Designing a minibinder against a Pedobacter lipoprotein-sorting protein

How do you cover a hydrophobic patch that has charged and polar groups mixed in with it? That was the problem posed by this outer membrane lipoprotein-sorting protein from Pedobacter. The site, built mostly of strands and loops, offered methionines, leucines and aromatic rings alongside lysines, arginines and a few acids.

Target sequence: MKSKYLAIALLLTITTPLVAQTINIKFKEIHNQFYGKWPKTITFVQKTNMYRADSLFKSQTWYEASIFPNLFRIDLGDIKDGNAIIYRGDSTYNFRKFQKMKPNVDPNILVYLLGGMYFESLEQVNKKLSIEGFDLSKAHKSNWKGRGIDIIGTTTADTTVSQLWYDSKDHYLVRMIQQKPKMRLECQFENHQKTGKIWHEGSVKIFVQNKLVQTEEYSDFKINVALNPDFFNPDKFGSWHWMKQ

Starting minibinder, 68 residues: MDDDDLLYTVEDVIKMFRRYDKMPEKIKKLFEELVELLVKFKEENDDETLDEIEEKYEEFIEEIEKLE

Here is the predicted structure of the unmutated complex.
């Protein structure tokens, strides 16, 4: 009897030291560049291209709208076809031919890296990006396509570790690598433009297992446009002609 | 599988990649097989591979939906 209660009492008085994750000063500078400066709304048009054996296989126009931090909508192809993805907080709602598919809870990491994180504290960003495999305590400098860059996630030139590459001058994302033991996802962000107080990519290249699978080219990029929040309500999908607003 | 379905399949792979390490082992293996087929398709330009991608994608989504 005494040993059981003594062990329980001892465990209640022993605290495990919390290991604070140190965020490298370079990532703090990167986050601070746009923290509190990101526009509430963004819209753009995207030409999405899929490649097969170095040839364009399929091209489709996508229409993207955001009310930051947590509402995002993609209309895929002709709006009359009813194909869309709605991100609402942590939930994702897929529509095919106006039919609502079963929702899931996997938010889009790229939407987070390209805007959503600028609405959250460094502590929250570190928690979320650490789950994604990015070690924000590590950084080093390098050069990429004639520009200086800050690399977050490594201290060496090892690209087999998950890492984020930022322009050293204007702090926008130029490369993302998510490396798993057997799997690799890489995005390269190019043709950046300054709009208002932010820099945004103009194009994206997406590589899976080191093979180019998709490119995206942005046009008609607008910030701070009026958007009806109901565009992001999955229960109201199909009753709106949002492309004419 | 038509061209639009393949595009949406690639988008789902990209979206789901972040969860790879946390997938149950059965689902992780299906995801690995799907990715291998997508890479094979890009290199070999093979219509039979499109049928394999469709079958594997449907199997993967079906197992994911059982978790949710």
């Amino acid at each position: 009897m005494k040993s059981k209660y003594l062990a329980i009492a001892l465990l209640l008085t022993i605290t495990t030291p919390l290991v604070a994750q140190t965020i490298n000063i370079k990532f703090k500078e990167i986050h601070n560049q746009f923290y509190g400066k990101w526009p509430k709304t963004i819209t753009f048009v995207q030409k999405t291209n899929m490649y097969r054996a170095d040839s364009l296989f399929k091209s489709q126009t996508w229409y993207e709208a955001s009310i930051f931090p947590n509402l995002f909508r993609i209309d895929l192809g002709d709006i009359k076809d009813g194909n869309a993805i709605i991100y609402r907080g942590d939930s994702t709602y897929n529509f095919r031919k106006f039919q609502k598919m079963k929702p899931n809870v996997d938010p889009n990491i790229l939407v987070y890296l390209l805007g959503g994180m600028y609405f959250e504290s460094l502590e929250q960003v570190n928690k979320k990006l650490s789950i994604e495999g990015f070690d924000l305590s590590k950084a080093h400098k390098s050069n990429w396509k004639g520009r200086g860059i800050d690399i977050i996630g490594t201290t060496t030139a090892d690209t087999t570790v998950s890492q984020l590459w930022y322009d050293s001058k204007d702090h926008y994302l130029v490369r993302m690598i998510q490396q798993k033991p057997k799997m690799r996802l890489e995005c390269q962000f190019e043709n950046h433009q300054k709009t208002g107080k932010i820099w945004h990519e103009g194009s994206v290249k997406i590589f899976v297992q080191n093979k180019l699978v998709q490119t995206e080219e942005y046009s008609d990029f607008k910030i701070n446009v009026a958007l009806n929040p109901d565009f992001f309500n999955p229960d109201k999908f199909g009753s709106w002609h949002w492309m004419k607003q | 599988m038509d061209d639009d379905d393949l595009l949406y399949t690639v988008e789902d792979v990209i979206k789901m990649f972040r969860r790879y390490d946390k997938m149950p082992e059965k689902i992780k293996k299906l995801f690995e097989e799907l990715v291998e087929l997508l890479v094979k398709f890009k290199e070999e330009n093979d219509d039979e591979t499109l049928d394999e991608i469709e079958e594997k994608y449907e199997e993967f989504i079906e197992e994911i939906e059982k978790l949710e």

The binder had three helices, with the first supplying most of the interface. In each round, mutations were made on the best design so far, the incumbent, and the result was compared with it. All structures and effects here are the expectations of a structure prediction model, not measurements, and real binding may differ.

Round 1 tried D4N, and predicted affinity fell. Asp4, early in the binder's first helix, had formed a salt bridge with target Lys58, whereas asparagine hydrogen-bonded to target Gln60. The two side chains are nearly the same size, so the missing charge was a likely cause, although hydrogen bonds to target Asn83 and Asn94 also disappeared elsewhere. The starting design stayed.

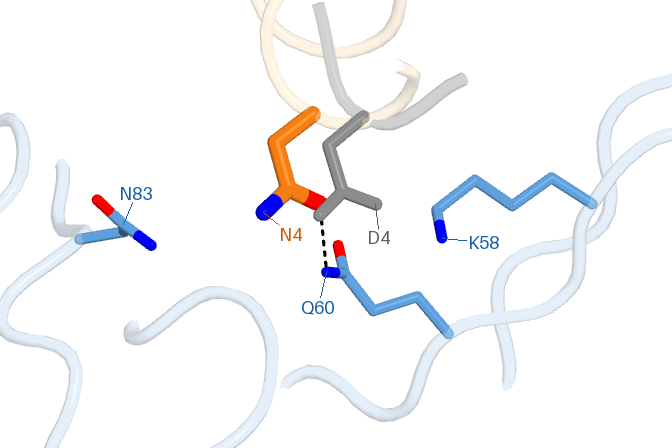
D4N with the old side chain in gray, the new one in orange, and target Lys58, Gln60 and Asn83 in blue. Dashes in these pictures mark polar contacts in a single prediction; the discussion ignores those that don't recur across predictions.

In round 2, K22R was predicted to boost binding, and it became the incumbent. In the first helix, binder Lys22 had only grazed target Ile131, and arginine added just a faint touch on target Asp106. Elsewhere, binder Met16 and Arg18 settled against target Val105 and Asp106, while binder Lys42 let go of target Tyr51 and Ala53. The mutated residue's own contacts did not explain the gain.

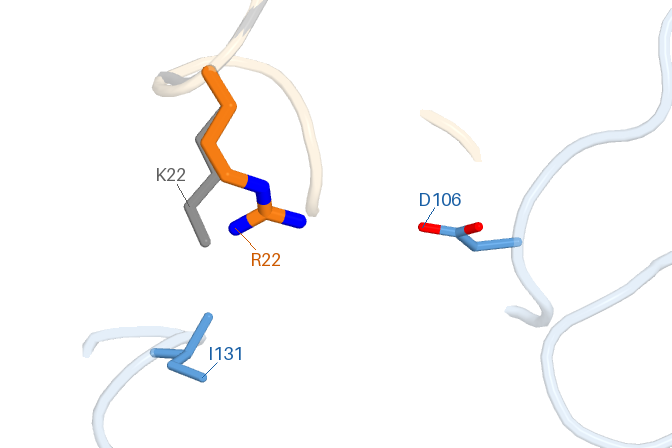
K22R beside target Asp106 and Ile131.

Round 3 introduced R19Q, and predicted affinity decreased. Binder Arg19, also in the first helix, had brushed target Asp106, and glutamine made similarly light contact with that residue and target Val105. Losing a positive charge near an acid may have mattered, but the evidence was thin. Arginine was retained.

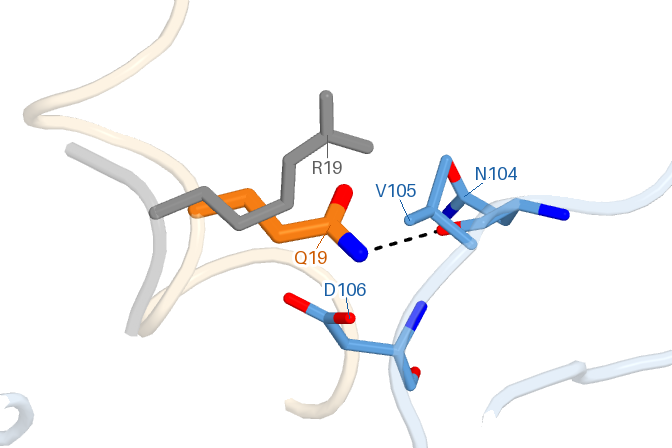
R19Q with target Asn104, Val105 and Asp106.

With K42H in round 4, predicted affinity rose. Lys42, in the binder's second helix, had sat close to the like charge of target Lys211. Histidine, usually neutral, rested against target Arg52, Ala53 and Lys211, with hydrogen bonds to the backbones of Ala53 and Leu212. Binder Glu32 and Glu43 also gained salt bridges to target Lys182 and Lys211. Relief of repulsion was a plausible reason, and the incumbent now carried K22R and K42H.

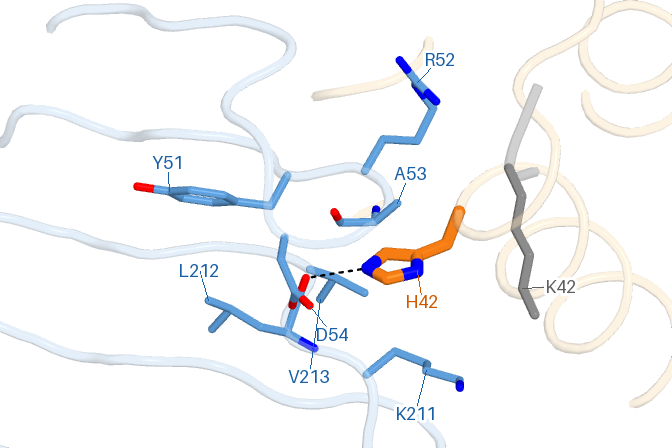
K42H, with the old binder superimposed on the new pose, near target Arg52, Ala53, Lys211 and Leu212.

Round 5 paired D3L with M16Q, which was predicted to diminish binding greatly. Both lay in the first helix. Binder Asp3 had touched target Phe57 and Lys58, and leucine kept only the lysine, with no charge to complement it. Glutamine gave up binder Met16's hydrophobic contact with target Val105 and scarcely reached Asn104. Either loss could have hurt, and the pair was discarded.

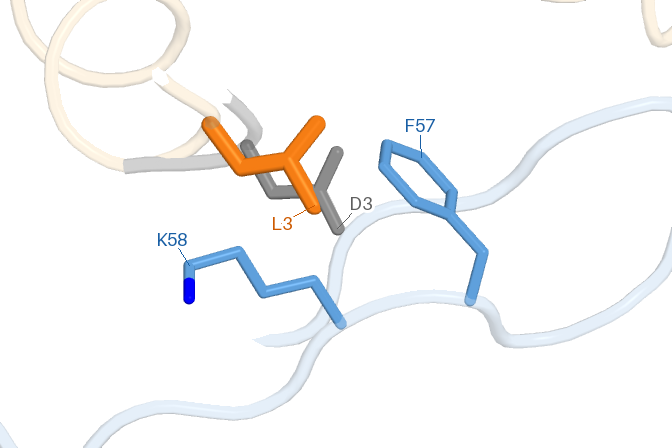
D3L next to target Phe57 and Lys58.

Round 6 tested F17A, and predicted affinity fell sharply. From the first helix, binder Phe17 had spread its ring across target Gln178, Lys180, Met183, Arg184 and Leu185. Alanine reached only Met183. A methyl group buries far less surface than a phenyl ring, so the mutation probably left an important patch uncovered. Phenylalanine stayed.

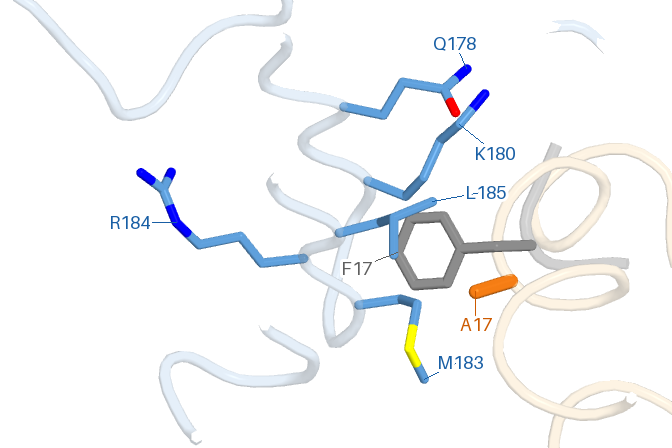
F17A among target Gln178, Lys180, Met183, Arg184 and Leu185.

D5L and E68R came together in round 7 and were predicted to be harmful. In the first helix, binder Asp5 had formed a salt bridge with target Arg96, which leucine hardly touched. At the binder's C-terminus, the new Arg68 gained a hydrogen bond to the backbone of target Pro103. The lost ion pair may have outweighed that bond, but neither mutation was tested alone, and neither was kept.

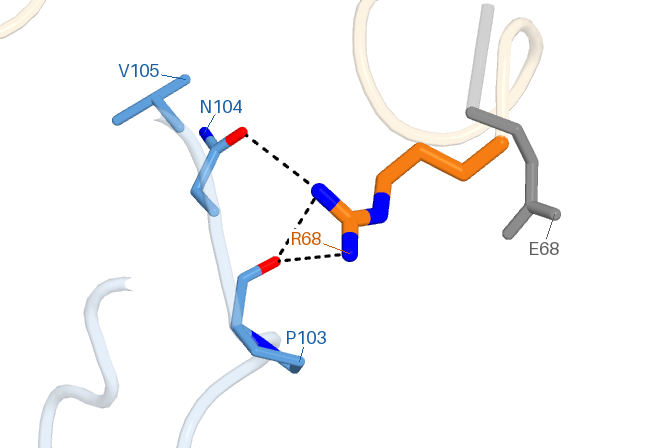
E68R near target Pro103, Asn104 and Val105.

Round 8 combined R18Y and Y20D, and predicted affinity decreased steeply. In the incumbent's first helix, Arg18 had formed a salt bridge with target Glu132 and a hydrogen bond to the backbone of target Pro107, while binder Tyr20 lay against target Lys180 and Met183. The variant could not be placed reliably on the target, so there were no new contacts to interpret. It was dropped.

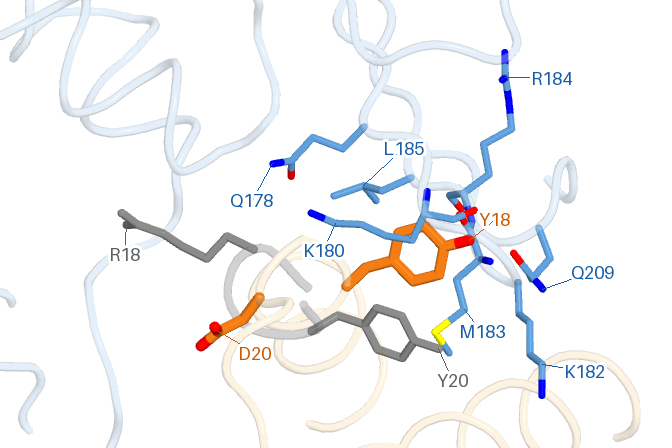
R18Y and Y20D, with the variant overlaid on the earlier design's pose, near target Gln178, Lys180, Met183 and Leu185.

Round 9 made R22K and H42Q, leaving predicted affinity about level. Binder Lys22 again only skimmed target Ile131. Binder Gln42 kept the backbone hydrogen bond with target Ala53, bonded to the backbone of target Tyr51 and touched Val213. Another neutral residue thus seemed acceptable there, though opposing effects of the two mutations could have cancelled. The incumbent kept Arg22 and His42.

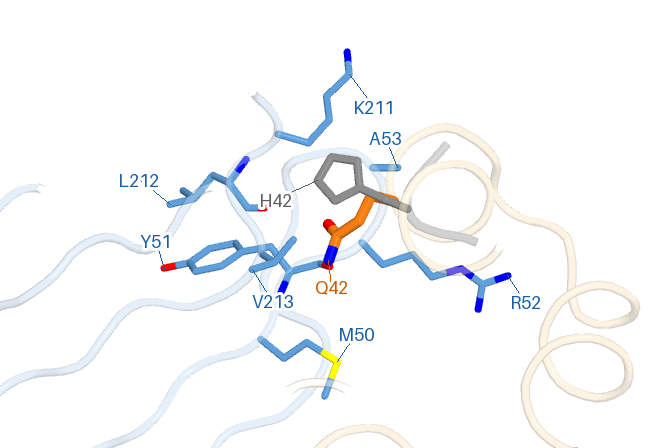
H42Q with target Tyr51, Arg52, Ala53, Lys211 and Val213.

R18M, in round 10, was predicted to be harmless but brought no clear gain. Binder Arg18's polar links to target Pro107 and Glu132 gave way to methionine packing against target Ile109, Leu110, Gln178 and Leu185. Hydrophobic burial apparently made up for the salt bridge, suggesting that this position could reach two kinds of surface. The incumbent stood.

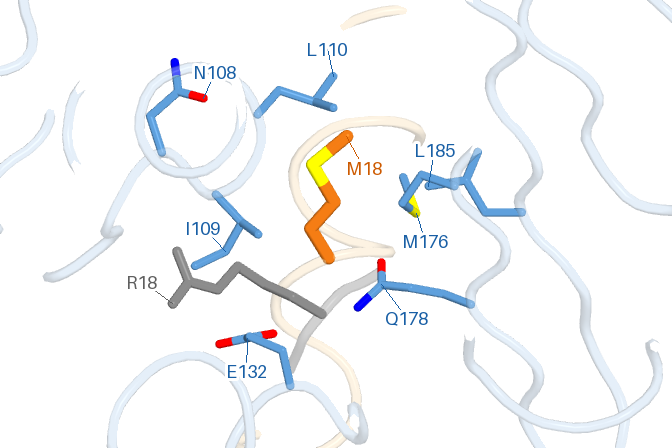
R18M among target Ile109, Leu110, Glu132, Gln178 and Leu185.

Round 11 tried N45K, and predicted affinity hardly moved. Asn45, in the loop after the binder's second helix, had leaned on target Arg52, and lysine made only glancing contact. A flexible loop residue can turn its charge toward solvent, which may be why the nearby arginine imposed no clear penalty. The mutation was not adopted.

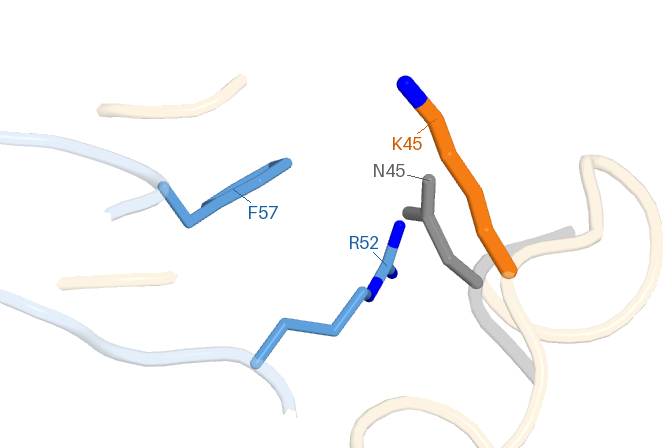
N45K beside target Arg52 and Phe57.

In round 12, D21S left predicted affinity essentially unchanged. Binder Asp21, in the first helix, had formed a salt bridge with target Lys180, which serine barely reached. That ion pair was apparently worth little, as often happens when water competes for both charges. With nothing gained, aspartate remained.

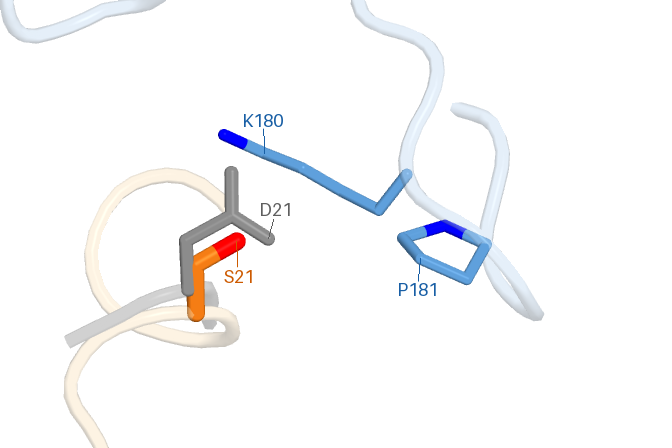
D21S with target Lys180 and Pro181.

Round 13 tested D4K, and predicted affinity fell a long way. Binder Asp4's salt bridge to target Lys58 and hydrogen bond to Gln60 were replaced by a salt bridge from lysine to target Asp81. Binder Tyr8 lost its hold on target Gln60 as well. Since neutralizing this position had hurt and reversing its charge hurt badly, an acid facing target Lys58 appeared to be preferred, and it was kept.

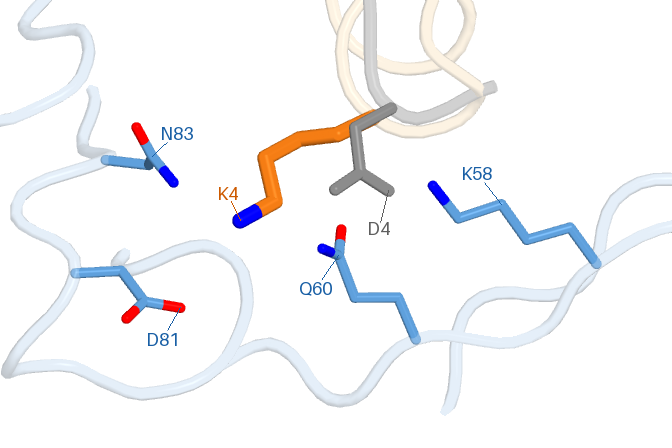
D4K near target Lys58, Gln60, Asp81 and Asn83.

Y20E followed in round 14 and was predicted to be very harmful. Binder Tyr20 had covered target Lys180 and Met183, whereas glutamate touched only the methionine and formed no salt bridge with the lysine. An aromatic ring probably suited the nonpolar parts of those side chains better than a carboxylate did. This suggested, without proving, that Y20D had contributed to the loss in round 8. Tyrosine stayed.

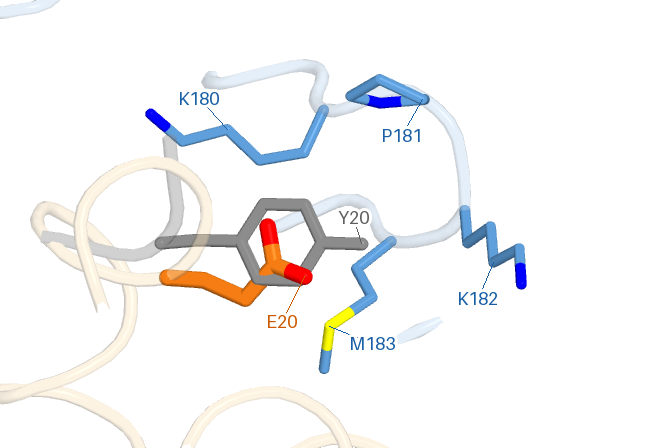
Y20E against target Lys180, Pro181, Lys182 and Met183.

Round 15 introduced R18E, with no appreciable change in predicted affinity. Glutamate lost the salt bridge to target Glu132 and sat near its like charge, but it contacted target Asn108 and Ile109 and hydrogen-bonded to the latter's backbone. Meanwhile binder Arg22 took over the pairing with target Glu132, which may have cushioned the charge reversal. Arg18 remained in the incumbent.

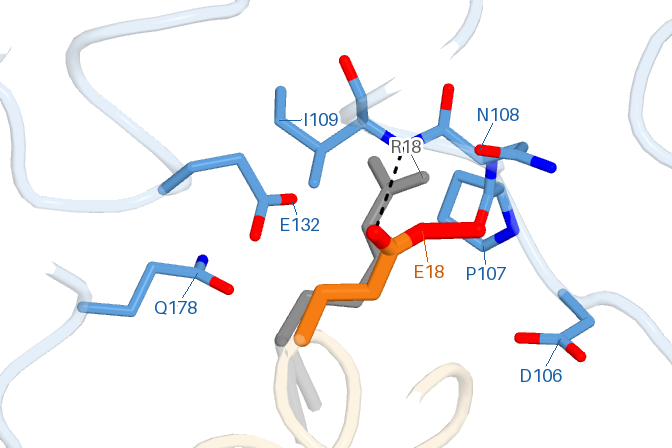
R18E with target Pro107, Asn108, Ile109 and Glu132.

In round 16, H42S was predicted to be neutral for binding. Serine kept the backbone hydrogen bond with target Ala53 but lost histidine's packing and its bond to target Leu212. The ring therefore looked dispensable, supporting the idea that round 4 had gained mainly by removing a positive charge beside target Lys211. The incumbent was unchanged.

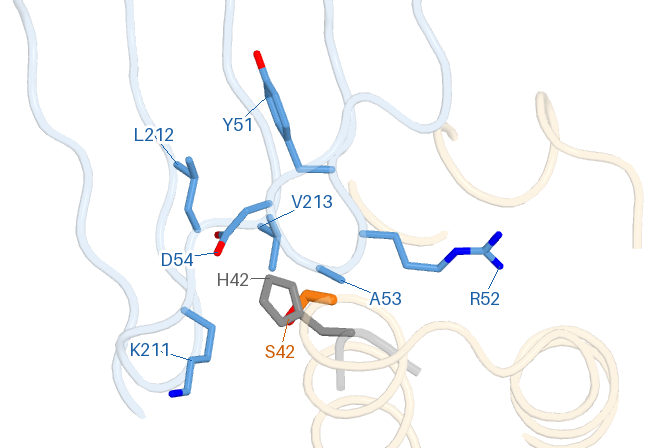
H42S near target Arg52, Ala53, Lys211 and Leu212.

Round 17 paired Y8W with F41M, and predicted affinity increased. In the first helix, binder Tyr8 had hydrogen-bonded to target Gln60 and touched Leu76, Asn83 and Arg96. Tryptophan kept target Leu76 and Arg96, exchanging the others for Ile85 and Asn94. In the second helix, methionine retained binder Phe41's contact with target Arg52 but not Phe57. The larger indole may have covered the strand surface better, though the credit could not be divided. Both mutations entered the incumbent.

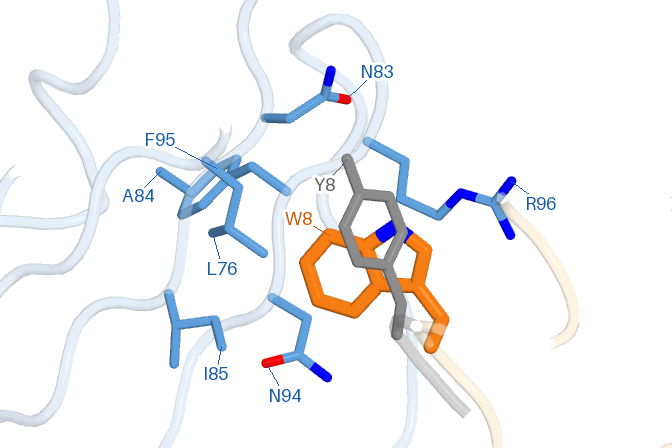
Y8W among target Leu76, Asn83, Ile85, Asn94 and Arg96.

Round 18 combined E11H and L38V, and predicted affinity fell heavily. Binder Glu11, in the first helix, had rested on target Trp62 and hydrogen-bonded to Gln214, while histidine touched target Ile85 instead. Neither leucine nor valine at binder position 38 made lasting target contact, but valine is a poorer helix former and might have disturbed the second helix. Either mutation could have been responsible, and both were rejected.

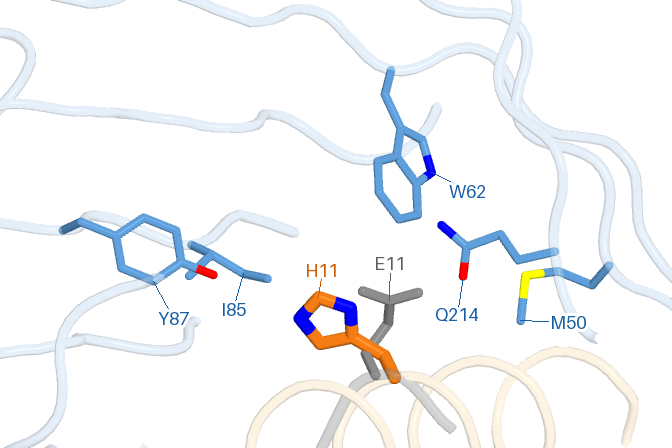
E11H with target Met50, Trp62, Ile85, Tyr87 and Gln214.

The best design overall came from round 17 and carried Y8W, K22R, F41M and K42H. Its predicted affinity was far above that of the start, and its interface was modelled with confidence.

Final sequence: MDDDDLLWTVEDVIKMFRRYDRMPEKIKKLFEELVELLVKMHEENDDETLDEIEEKYEEFIEEIEKLE

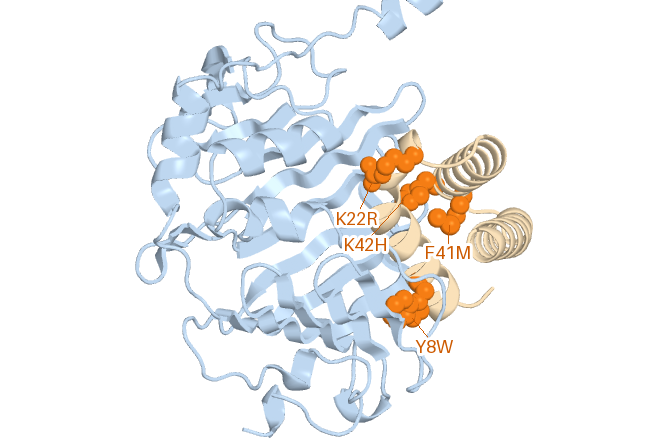
The whole final complex, with the target in pale blue, the binder in pale orange and side chains that differ from the start as orange spheres.

The predictions favored a binder whose first helix laid large aromatic side chains on the target. The clearest cases were binder Phe17 and Tyr20, around target Lys180 and Met183. Binder Trp8 over target Leu76 and Ile85 was favored too, though tested only alongside F41M. Among the charges, an acid at binder position 4, facing target Lys58, had the strongest support. Arginines at binder positions 19 and 22 were preferred in single substitutions, for less obvious reasons. Binder Asp3, Asp5, Glu11, Met16 and Leu38 looked worth preserving, but that evidence came only from paired mutations.

There was more freedom at binder position 18, which accepted arginine, methionine or glutamate, and at positions 21 and 45. Binder position 42 favored a neutral polar residue, with size apparently mattering little. The things to avoid, according to the predictions, were trimming binder Phe17 to a small side chain, replacing binder Tyr20 with an acid, removing or reversing the charge of binder Asp4, and placing a lysine beside target Lys211.